Minibinder mutations against a Sphingobacterium HTH luxR-type domain

A tyrosine, in company with several phenylalanines and leucines, marked the binding site on the target, an HTH luxR-type domain-containing protein from an unclassified Sphingobacterium. The binder was a 72-residue helical minibinder. All structures and binding outcomes here were computed by a model, and none came from an assay.

Target sequence: MENSALFIPLFKEVFPEVYSKLFEINPEMTSEEFKLCALLKLGFTTKDIATYTHLAVRSVQTKKNRLRKSFHLSSHEDLYLWIESIS

Starting binder: MIVEKLRKVIRKAPAARRRLRRRRRRRRDYYELNLALRMLFVAILFADDISDEELEKVIDEAEEVLEKIAEQ

Predicted structure:
């Protein structure tokens, strides 16, 4: 609770433009999905994210693919680069 | 206490980001800001898993970077 309670509100304060754009495109985005996007915006690799979230690398990749679809990106579009382009 | 210090330091980041956007940024300053932000958000994720002493070191190092950038 504490980590999620701090992470998202503080990320929103630092990167309000990212928050606004992501929720504009996907208003139904969960906190878990937003946290993954935030980690990507901060420049963490899939391996880093897996370590920090206590997930297998494959699980993080599956979550990234799901996000790509929810943002209507094609399979050849890089989710990380797309998020980086915001702002 | 340590969590409140973390929150206070992260809230300096918007000013540092605005400073870099308004000035013609140096590559080094941009990399330093990004590193400081990553350190702080990792600290949030692991706040319950690392000692208060280690957490405070991370926070102090990041604060120094953020203040340097914001004061340029």

The binder's second helix lay against target F7, L10, F11, L42, F44 and Y52, while its first ran along target L6, L10, E13, V14, F15 and E17. Mutations always refer to the binder. Each mutant was made from, and compared with, the best design up to that point, called the parent.

Mutant 1. The predicted binding call for F41->Y/F46->H was a loss. Binder Y41 kept the phenylalanine's contacts with target F7, L10, F11 and L42 and added hydrogen bonds to the target backbone. Binder H46 still met target Y52, but binder I44 lost target L6 and F7. The new bonds may not have repaid the cost of putting polar groups on a greasy surface.

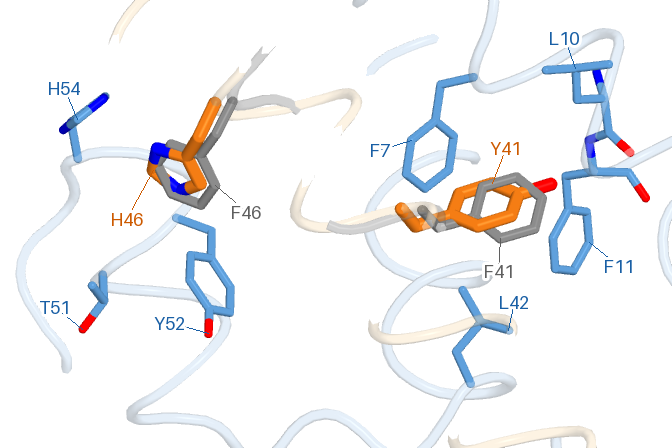
F41->Y/F46->H near target F7, L10, F11, L42 and Y52, with old side chains gray, new ones orange and target residues blue. In every panel, a dashed line is a polar contact in that particular model; the text follows the consensus of the predictions, so the two can differ.

Mutant 2. The F41->D/I44->W variant was expected to bind far less tightly than the parent. Binder F41 had sat among hydrophobic side chains, and I44 against target L6 and F7. The model could not place the mutant reliably, so its contacts were unknown. A buried charge and an oversized ring were both plausible causes.

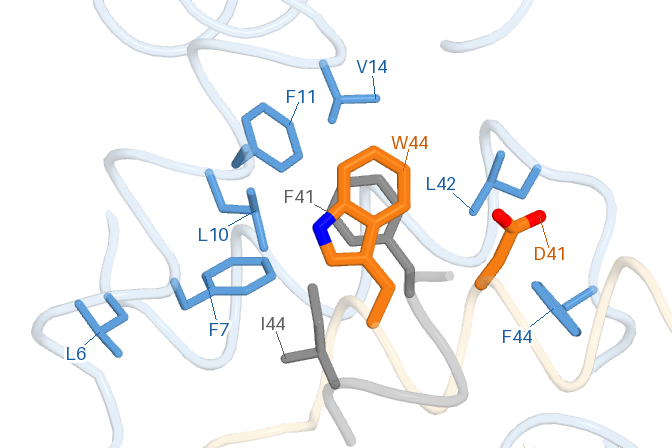
F41->D/I44->W with target L6, F7, L10, F11 and L42.

Mutant 3. The takeaway for R11->F/R17->M was that predicted binding deteriorated. In the first helix, binder R11 and R17 had formed salt bridges with target E13 and E17, and R17 had also hydrogen-bonded to the backbone of target V14. The uncharged replacements merely rested against target E13 and F15, suggesting that this acidic stretch favored a positive partner.

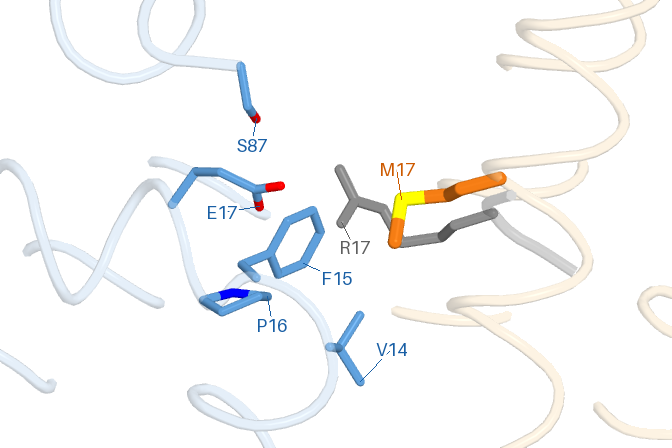
R17->M with target V14, F15 and E17.

Mutant 4. The pair I10->T/V42->L was predicted to outperform the parent. Binder T10 still touched target L10, and binder L42, like the valine, lay against target F44 and Y52. Binder F41 additionally reached target V14. The longer leucine may have fitted the two rings better, though neither mutation was tested alone. This mutant became the parent.

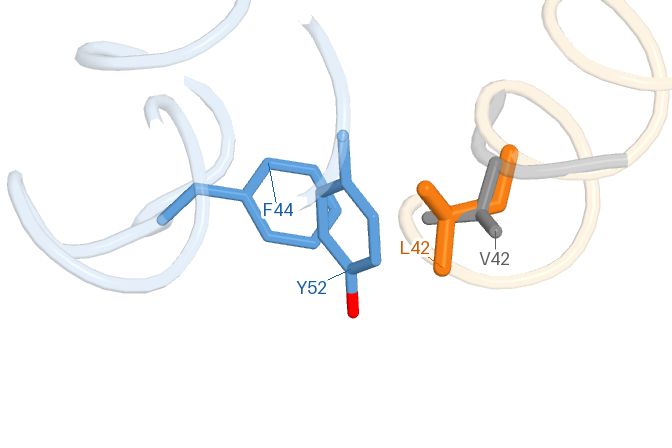
V42->L with target F44 and Y52.

Mutant 5. Following L42->I/L45->A, the modelled complex was much less stable. Binder I42 stayed on target F44 and Y52, but A45 only grazed target F7 and lacked the backbone hydrogen bond that L45 had made to target N3. Binder R38 also lost its bond to the backbone of target L42. Alanine was probably too small to cover this part of the site.

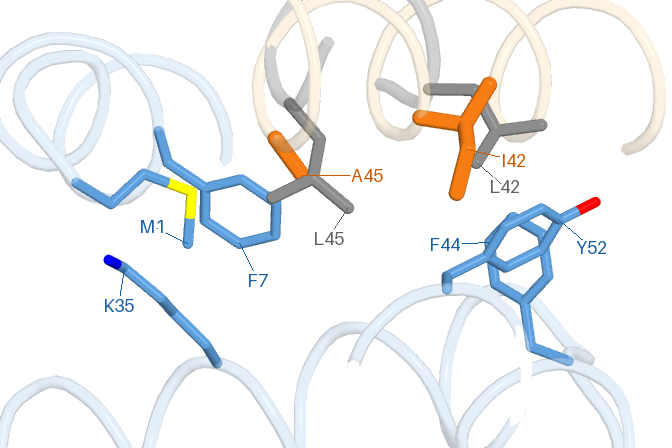
L42->I/L45->A with target F7, F44 and Y52.

Mutant 6. By the model's reckoning, R38->M/I44->L was a weaker binder than the parent. Binder M38 still lay against target L42 and F44 but could not donate the arginine's hydrogen bond to the target backbone. Binder I44 had touched target L6, F7 and L10, whereas leucine reached only F7. Either loss could have mattered.

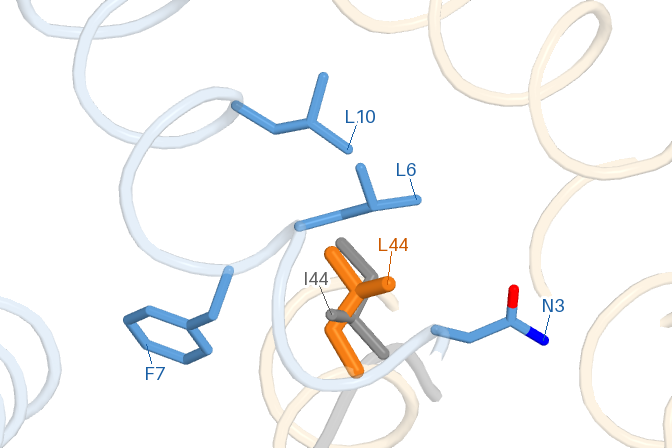
I44->L with target L6, F7 and L10.

Mutant 7. For R17->K/L42->I, the computed call was a loss in binding. Binder K17 preserved the arginine's contacts with target V14, F15 and E17, and I42 remained on target F44 and Y52, so the contacts did not explain the result. L42->I had also featured in mutant 5, whose larger loss hinted at a cost from L45->A.

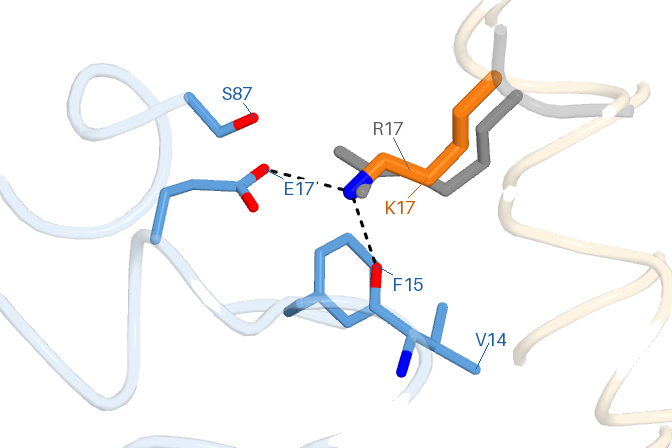
R17->K with target V14, F15 and E17.

Mutant 8. The R11->E/R38->M variant was predicted to bind much less tightly than the parent. Binder E11 made no lasting contact, replacing a salt bridge to target E13 with a charge likely to repel it. Binder M38 lost the backbone hydrogen bond and target F44, only brushing target V14 and L42. The drop exceeded that of mutant 6, which shared R38->M, so the charge reversal may have added to it.

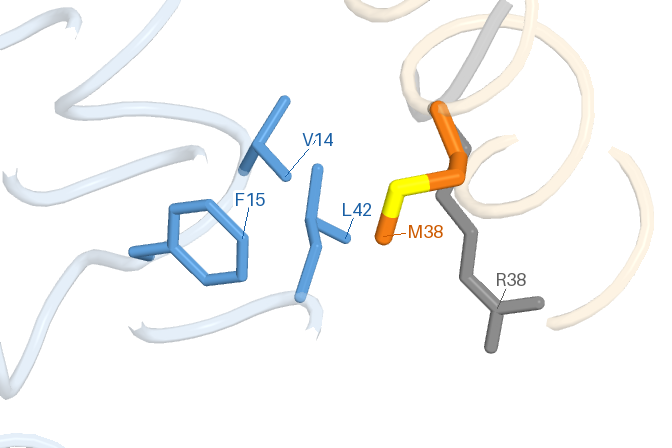
R38->M with target V14, F15 and L42, the old binder overlaid on the new pose.

Mutant 9. With P14->R/D48->V, predicted binding held about steady. Binder P14 had rested on target V14, and the arginine instead formed a salt bridge with target E13. Binder V48 gave up the aspartate's packing and backbone hydrogen bond with target M1. The changes may have offset each other, and the parent was retained.

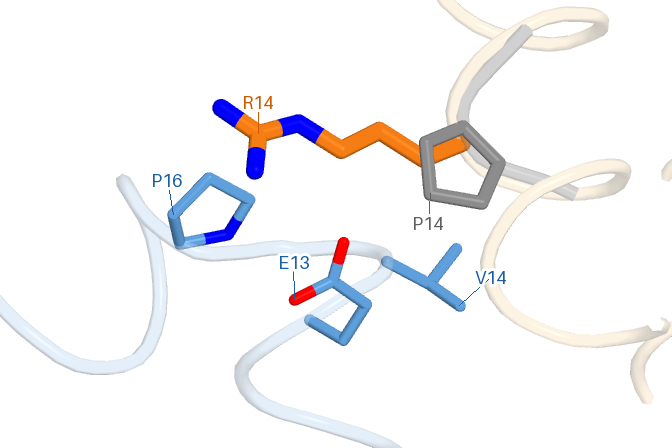
P14->R with target E13, V14 and P16.

Mutant 10. The substitutions R38->K/F46->I outperformed the parent in the prediction. Binder K38 hydrogen-bonded to the backbone of target G43 instead of target L42 and stayed against target F44, while I46 took over the contact with target Y52. Binder T10 gained a hydrogen bond to target E13 as R11 lost its salt bridge there. Lysine, unlike methionine, could still donate a bond to the target loop, which may have helped. Both mutations were carried forward.

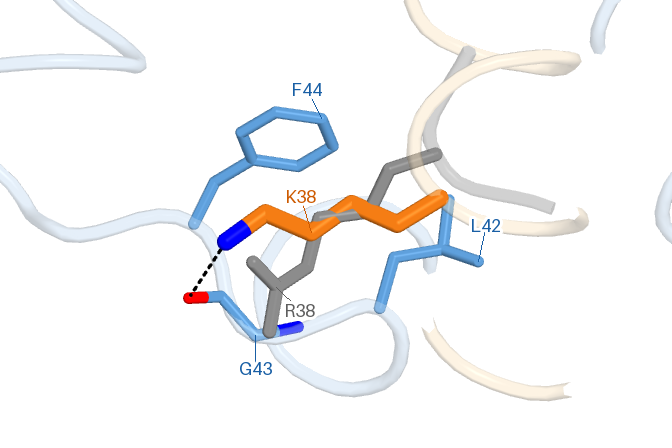
R38->K with target L42, G43 and F44.

Mutant 11. After R21->K/R24->G, the complex was computed to be more stable. Binder position 21, in the first helix, only skimmed target S87 as either residue, and position 24, in a loop, had no lasting target contact before or after. The contacts offered no explanation, although glycine may have eased the binder's turn. This became the new parent.

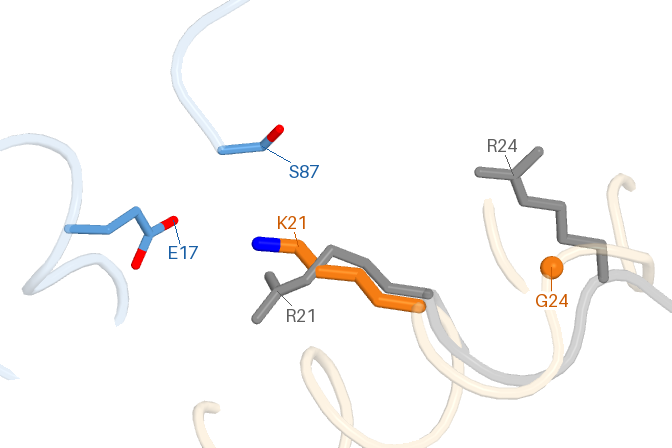
R21->K/R24->G with target E17 and S87.

Mutant 12. The model rated P14->G/L45->W a weaker binder than the parent. Binder W45 kept the leucine's contact with target F7 and spread onto target K35, L39 and T53. Binder G14, however, scarcely reached target V14, and binder T10 and A13 lost that residue too. Any benefit from the larger ring may have been outweighed by a loosened first helix.

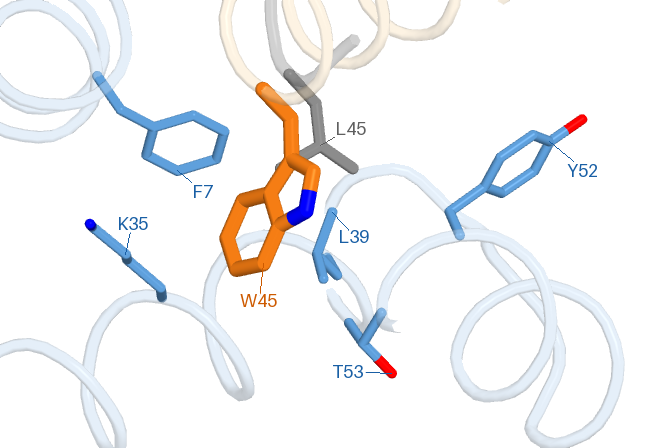
L45->W with target F7, K35, L39 and T53.

Mutant 13. The predicted call for L42->G/E67->A was a large loss. Binder G42 lost target Y52 and hardly touched target F44, while position 67, in the third helix, had no stable target contact either way. The likelier cause was the glycine, which removed the packing against both rings and tends to destabilize helices.

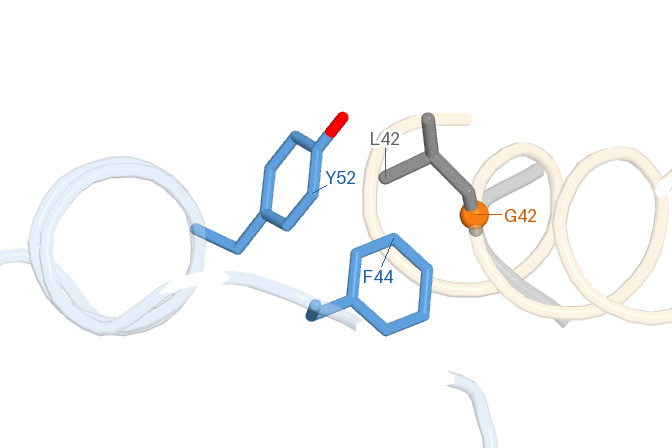
L42->G with target F44 and Y52.

Mutant 14. The P14->G/I46->L variant was expected to bind less tightly than the parent. Binder L46 met target Y52 as the isoleucine had, but G14 again made only glancing contact with target V14. Further along the first helix, binder V3 lost target L6 and binder L6 lost target L10, consistent with a less secure helix.

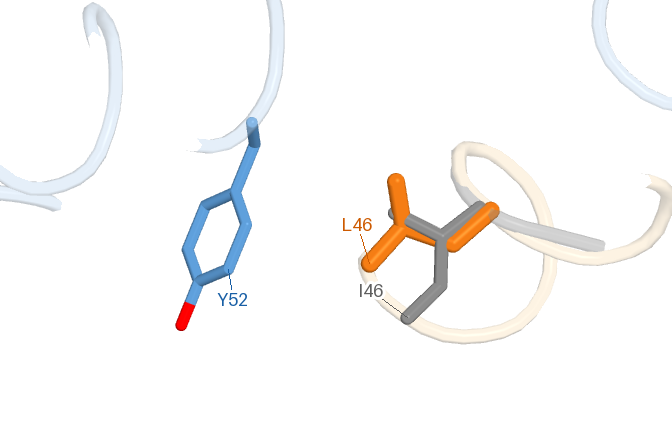
I46->L with target Y52.

Mutant 15. The upshot of M1->S/I46->L was that modelled binding stayed about the same. The binder's first residue had no persistent target contact in either form, and L46 kept target Y52. Leucine thus appeared acceptable there, pointing to P14->G as the liability in mutant 14. The parent was unchanged.

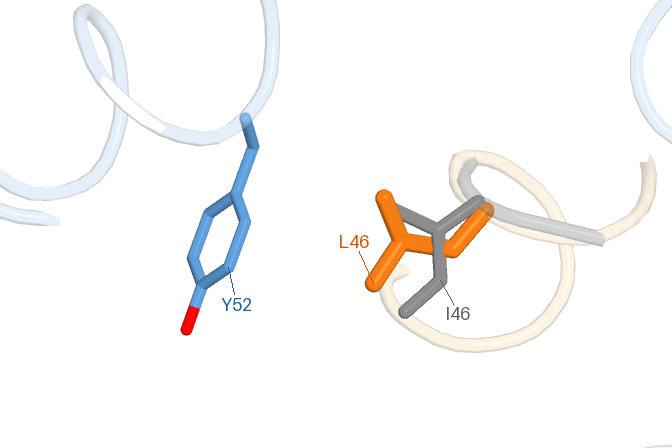
I46->L with target Y52.

Mutant 16. The pair A16->L/I46->L was predicted to roughly match the parent. Binder position 16, in the first helix, did not engage the target as alanine or leucine, and L46 again lay on target Y52. Binder T10 lost its hydrogen bond to target E13, suggesting that this bond was dispensable. Neither mutation was kept.

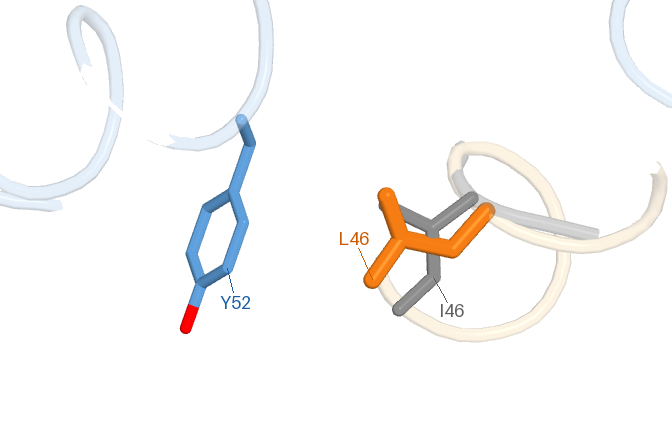
I46->L beside target Y52.

The best design was mutant 11, which carried I10->T/R21->K/R24->G/R38->K/V42->L/F46->I. It was predicted to bind far better than the starting design, with a confidently modelled interface.

Final binder: MIVEKLRKVTRKAPAARRRLKRRGRRRRDYYELNLALKMLFLAILIADDISDEELEKVIDEAEEVLEKIAEQ

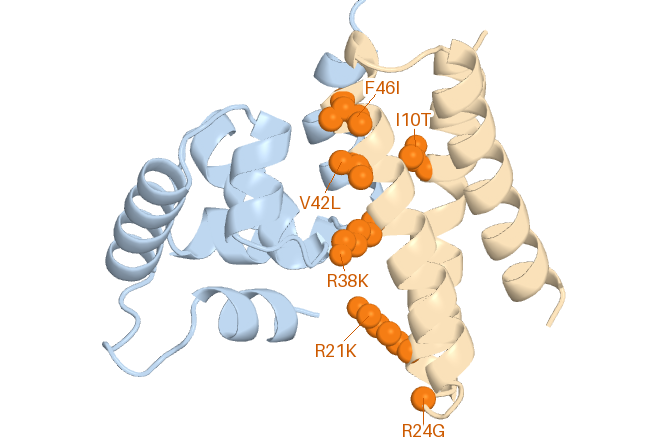
The final complex, with the target pale blue, the binder pale orange and side chains that differ from the start as orange spheres.

Since mutations came in pairs, the lessons for single positions were inferences. The predictions favored a hydrophobic face on the binder's second helix: F41 among target F7, L10, F11, V14 and L42, leucine at binder 42 against target F44 and Y52, I44 and L45 on target F7, and isoleucine or leucine at binder 46 on target Y52. Around that face they favored a hydrogen-bond donor such as lysine at binder 38, by the target's G43 loop, and arginine at binder 17 toward target E17. Threonine at binder 10, lysine at 21 and glycine at 24 accompanied predicted gains for less clear reasons.

The predictions disfavored mutants with tyrosine or aspartate at binder 41, glycine at 14 or 42, isoleucine at 42, alanine at 45, methionine at 38, or an acid facing target E13. Extra hydrogen bonds or a bulkier side chain did not guarantee better predicted binding.